Client: The target is the bacterial small ribosomal subunit protein bS16: MVIIRLARSGAKKNPYYFITVADERRPRDGAFIERLGFFNPTANGQEERLRIDLEKIDEWVSKGAQLSERVSALIKEAKLTPEEFAAKVEAKKAKAAAKKAALAEKLAKEARNCC

The starting minibinder is: SNNNNGSSSAAAEAKAALLKRLADRLVDLEEMLEDVDDGEEAEDIRRGIEITKRMIDRVLAAN

Consultant: All structures and outcomes here are computed predictions, untested by experiment.

Client: The starting design has no reliable pose to show contacts. Does it bind better with D28L+D35E, both in its first helix?

Consultant: No, it is predicted to bind worse. The pose remains uncertain, so contacts cannot explain why. The start stays the incumbent.

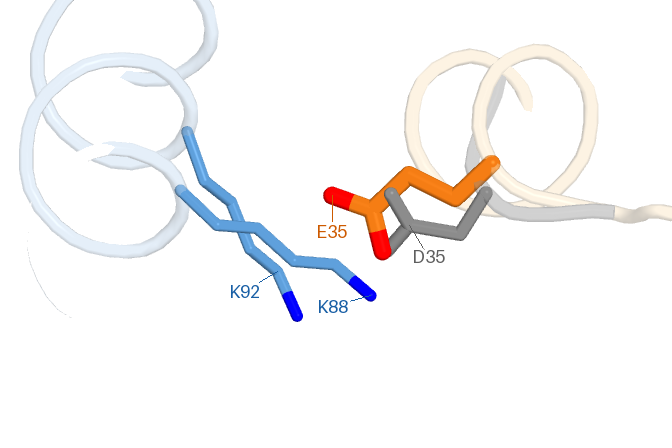
D35E near target K88 and K92, with the old side chain gray, the new one orange and target residues blue, as in all close-ups. Dashes in these pictures mark polar contacts in a single prediction; a bond that most other predictions lack is treated as absent in the text.

Client: Could E40Q, in the second helix, give a tighter hold?

Consultant: No, the predicted hold stays similar. Removing this charge leaves the placement unresolved.

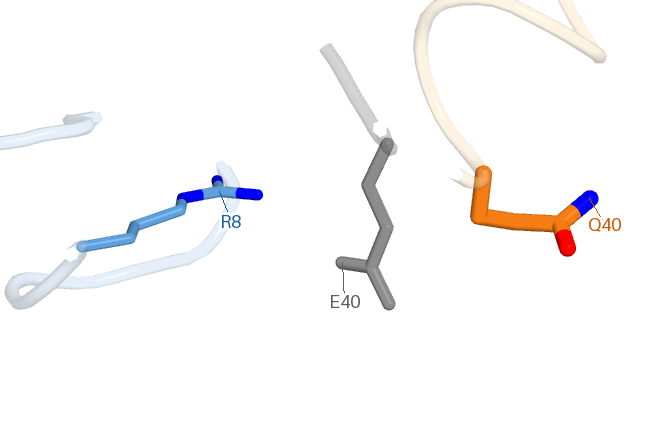
E40Q near target R8.

Client: Is E31G+E40S, one edit in each helix, likely to hurt the interaction?

Consultant: No, it probably stays the same, still without a dependable pose.

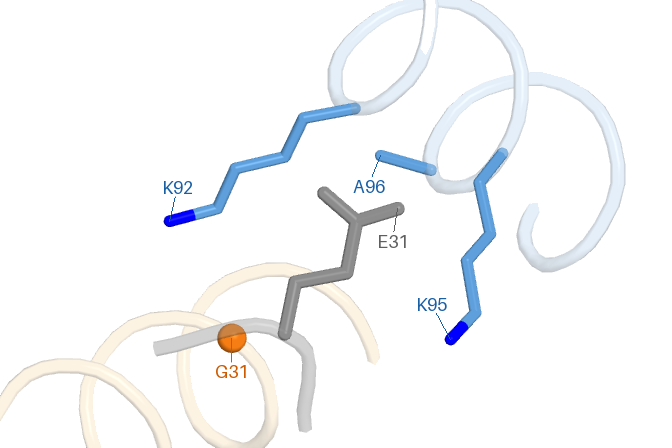
E31G near target K92, K95 and A96.

Client: Does the binder do better with A16L+D35E, both in the first helix?

Consultant: Yes, predicted binding improves, and this mutant becomes the incumbent. A pose emerges, with L16 against target A108 and E35 forming a salt bridge to target K92. Added hydrophobic surface and a longer acid may both help, but their effects cannot be separated.

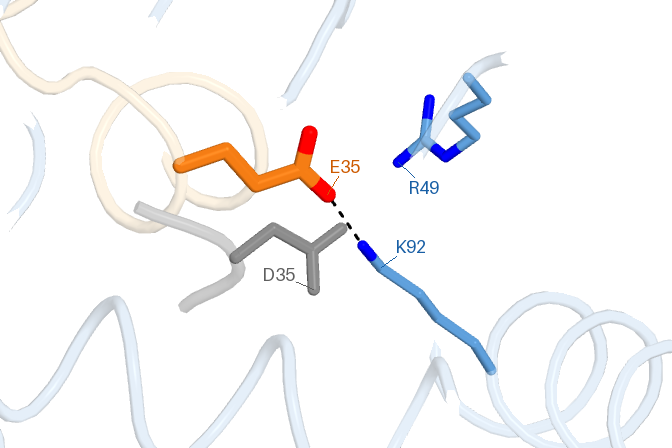
D35E with target R49 and K92.

Client: Binder loop residue D37 lies against target Y17 and pairs with R70, while terminal N63 has no lasting contact. Could D37M+N63D tighten the hold?

Consultant: No, the modelled hold is similar. M37 contacts target L6, Y17, F39 and R70, with a backbone hydrogen bond to Y17. The extra packing may offset the lost salt bridge.

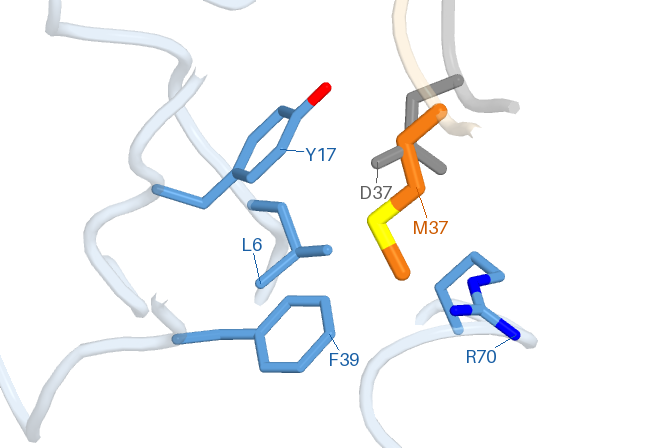
D37M with target L6, Y17, F39 and R70.

Client: In the first helix, L26 touches target L103, and V27 touches K99 and K100. Would L26F+V27I hurt?

Consultant: No, the predicted interaction barely changes. Both keep their partners and I27 also reaches L103, so this patch seems to accept larger hydrophobic groups without rewarding them.

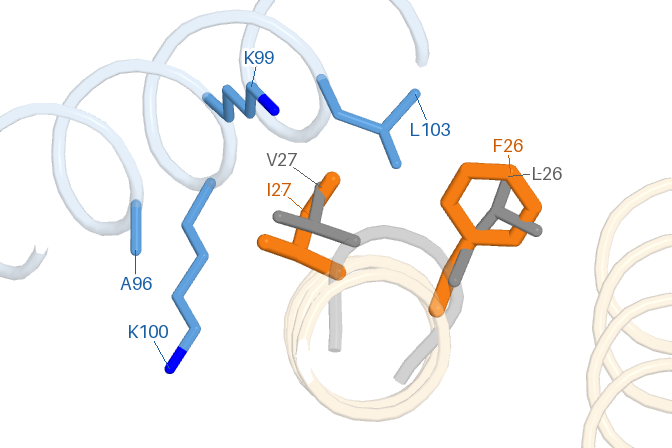
L26F+V27I with target A96, K99, K100 and L103.

Client: First-helix L19 rests on target L107, and loop D38 pairs with target R8. Is binding better with L19K+D38R?

Consultant: No, it is predicted to be far worse, with no trustworthy pose. Putting charge into a hydrophobic contact and facing arginine with arginine are both plausible causes.

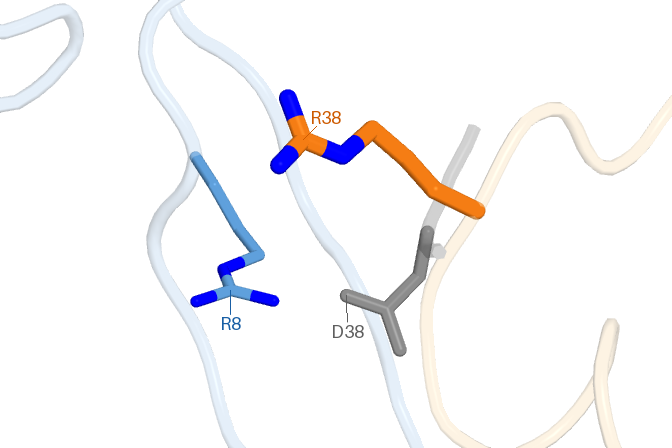
D38R near target R8, overlaid on the incumbent's pose.

Client: First-helix D24 touches target K100, and D28 forms a salt bridge with it. Could D24R+D28H give a firmer grip?

Consultant: No, a much looser one is expected, and the pose becomes uncertain. The lysine loses two acidic neighbors and gains a positive one, which probably repels it.

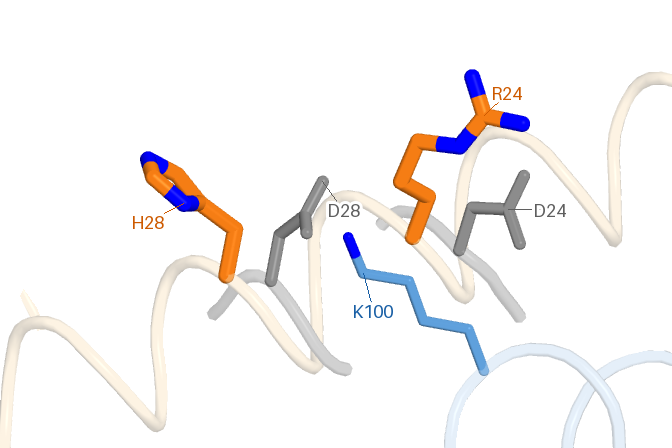
D24R+D28H near target K100.

Client: Binder E31 and E35 form salt bridges with target K99 and K92, respectively. Is E31K+E35A likely to do harm?

Consultant: Yes, it likely does great harm. No reliable pose survives, perhaps because one acid is removed and the other reversed beside target lysines.

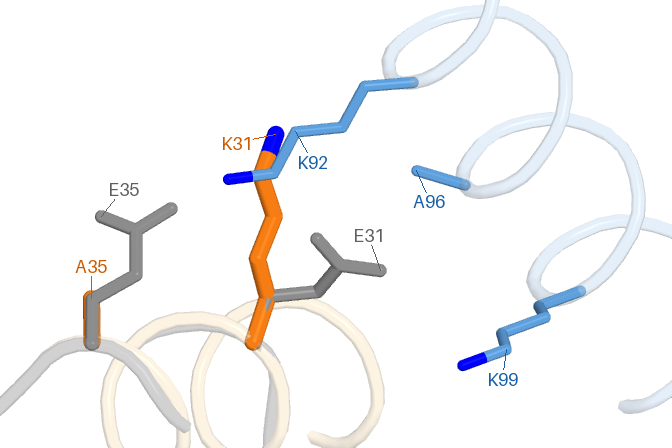
E31K+E35A near target K92, A96 and K99, overlaid on the incumbent's pose.

Client: E41, in the binder's second helix, has no consistent partner. Does E41D improve binding?

Consultant: Yes, greatly in the prediction, making this the new incumbent. D41 lies against target R8 and P15, forms a salt bridge with R8 and hydrogen-bonds to Y17. Binder M32 gains target P41 and T42, and E35 gains a salt bridge to R49, although E31 loses its bridge to K99. The charge is unchanged, so the shorter side chain probably positions the carboxylate better.

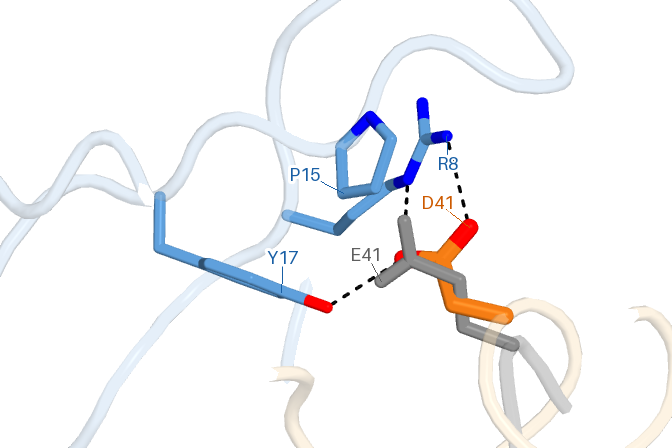
E41D with target R8, P15 and Y17, the old binder overlaid on the new pose.

Client: Binder E35 now pairs with target R49 and K92 and has a backbone hydrogen bond to R70. Could E35L strengthen the hold?

Consultant: No, the computed hold is far looser. L35 packs against target F39 and P41, but both salt bridges vanish, as do binder M32's contact with P41 and D37's hydrogen bond to Y17. New contacts from binder E34 and V36 do not compensate. This single edit suggests that the charge matters more than hydrophobic packing here.

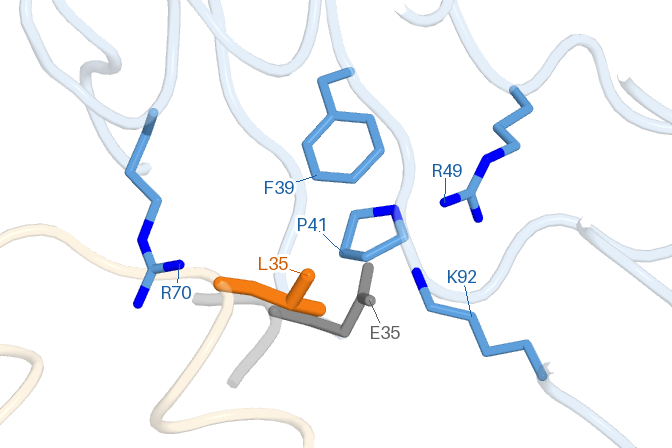
E35L with target F39, P41, R49, R70 and K92.

Client: Binder D24 touches target K100, while D37 touches L6 and Y17, with a backbone hydrogen bond to Y17. Would D24E+D37N weaken the interaction?

Consultant: No, it probably stays the same. Those contacts persist, and N37 adds contact with target R70 and a backbone hydrogen bond to R28. Position 37 apparently does not need a charge.

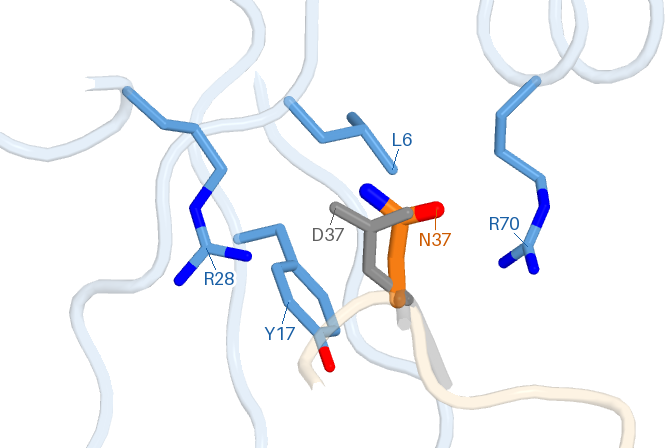
D37N with target L6, Y17, R28 and R70.

Client: Next to D37 on its L6 and Y17 patch, binder D38 now only grazes target R28. Does D37E+D38P bind better?

Consultant: Yes, better binding is predicted, and this mutant takes over as incumbent. Both positions keep the same contacts, which leaves the gain unexplained. Proline might stiffen the loop in a useful shape, but neither edit is isolated.

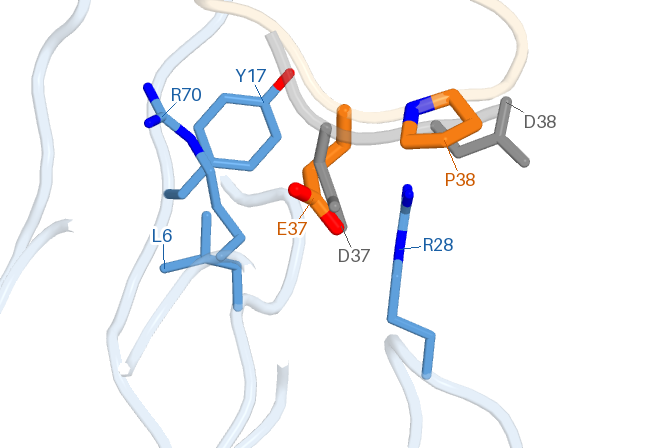
D37E+D38P with target L6, Y17, R28 and R70.

Client: Neither N3, near the binder's start, nor second-helix E43 keeps a target contact. Could N3H+E43R tighten the hold?

Consultant: No, the modelled hold is much looser. Neither new residue finds a partner, yet the pose shifts: binder M32 leaves target P41 and T42, and E35 loses R49. Added positive charge near a basic target may be responsible, though no direct contact shows it.

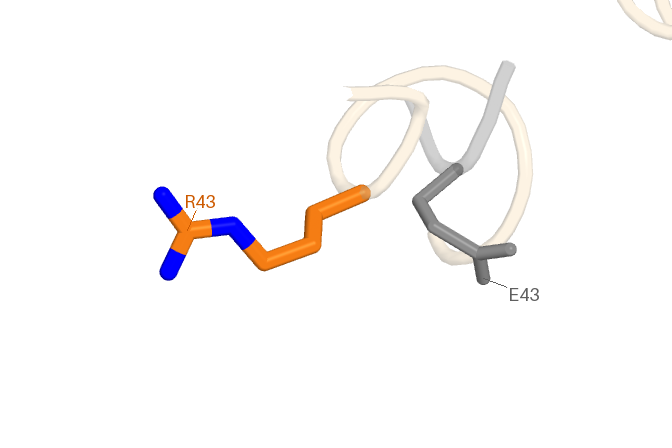
E43R, with no target residue close enough to draw.

Client: Binder E37 sits on target L6 and Y17, and N63 remains free. Is E37D+N63Q likely to hurt?

Consultant: No, little change is expected. D37 keeps those contacts and pairs with target R28. Binder D41 also pairs with R28 but loses P15, and E35 gains target P41. Since aspartate serves about as well, the earlier gain may owe more to P38.

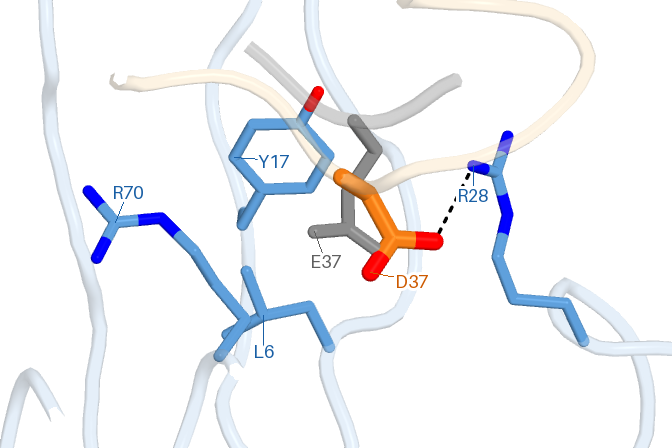
E37D with target L6, Y17, R28 and R70.

Client: First-helix A23 nestles against target L103 and A104, and E35 engages R49, K92 and R70. Is binding better with A23Y+E35Q?

Consultant: No, it is predicted to be far worse, without a dependable pose. Tyrosine may crowd the closely packed helices, and glutamine cannot form salt bridges. Either could be enough.

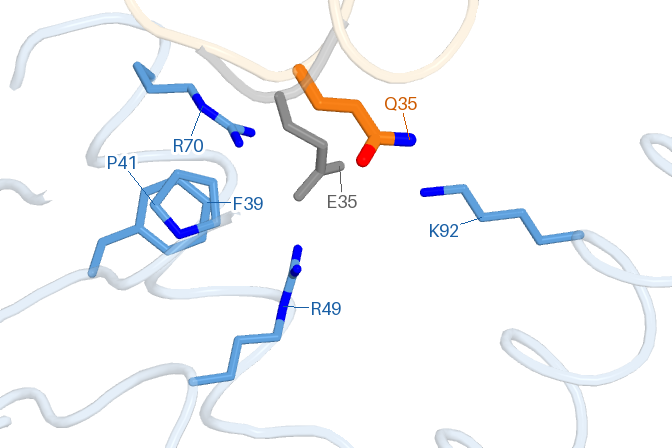
E35Q near target F39, P41, R49, R70 and K92, overlaid on the incumbent's pose.

Client: First-helix M32 lies against target P41 and T42. Could M32L give a tighter hold?

Consultant: No, the predicted hold is similar. Leucine covers the same residues, so either hydrophobic side chain seems adequate.

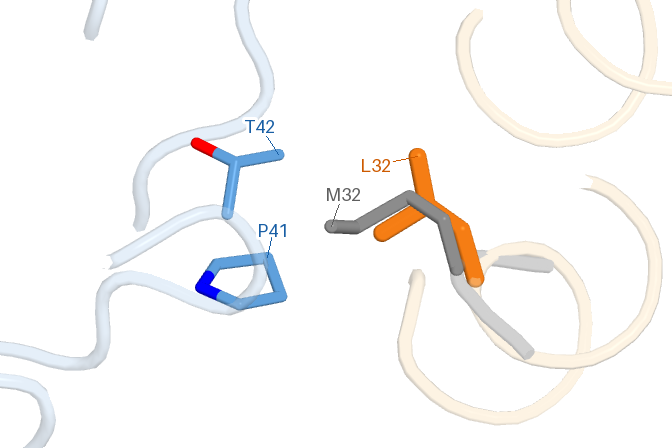
M32L with target P41 and T42.

Client: A62, in the binder's tail, has no stable contact. Would A62Q harm the interaction?

Consultant: No, it probably stays the same. Q62 merely brushes target C115, likely too peripheral to matter, and the incumbent stands.

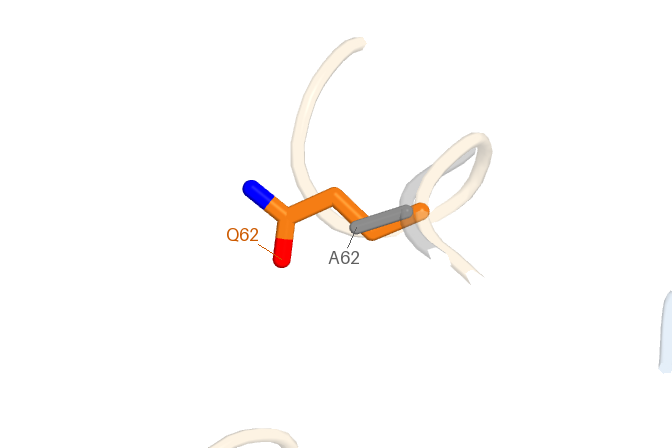
A62Q, with no target residue close enough to draw.

Client: Which design is best overall?

Consultant: The one carrying A16L+D35E+D37E+D38P+E41D, which has a confident modelled interface and is predicted to bind far better than the start: SNNNNGSSSAAAEAKLALLKRLADRLVDLEEMLEEVEPGEDAEDIRRGIEITKRMIDRVLAAN

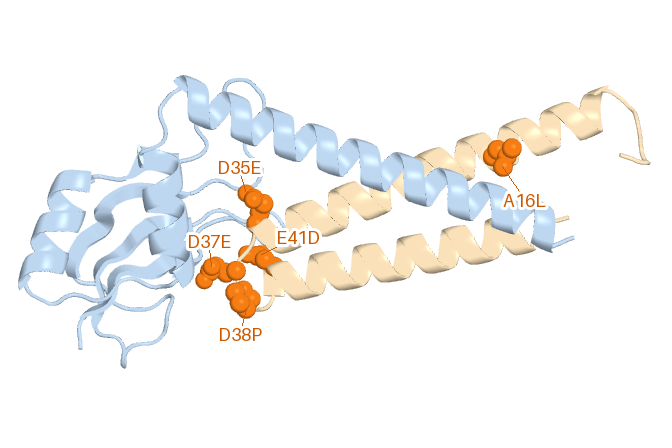
The final complex, with the target pale blue, the binder pale orange and side chains that differ from the start as orange spheres.

Client: What does this target want from a binder?

Consultant: The predictions favor well-placed acids alongside a hydrophobic helix face. Single edits give the clearest evidence for two acids: aspartate at binder position 41, meeting target R8 and Y17, and glutamate at 35, between target R49 and K92. Acids at 24 and 28 also appear to suit target K100.

Binder L16, L19, A23, L26 and V27 line the target helix from K99 to A108, while I56 and L60 cover L107, E110 and A111. These positions seem best kept nonpolar, with 23 probably small. Methionine or leucine suits 32. Position 37 accepts several side chains, perhaps because its hydrogen bond to target Y17 involves backbone, and the best design follows it with proline.

The predictions argue against removing the charge at 35, lengthening the acid at 41, or adding positive residues near this basic surface. Every mutant introducing lysine or arginine fares far worse, although each carries a second edit. Extra contacts alone do not guarantee better predicted binding.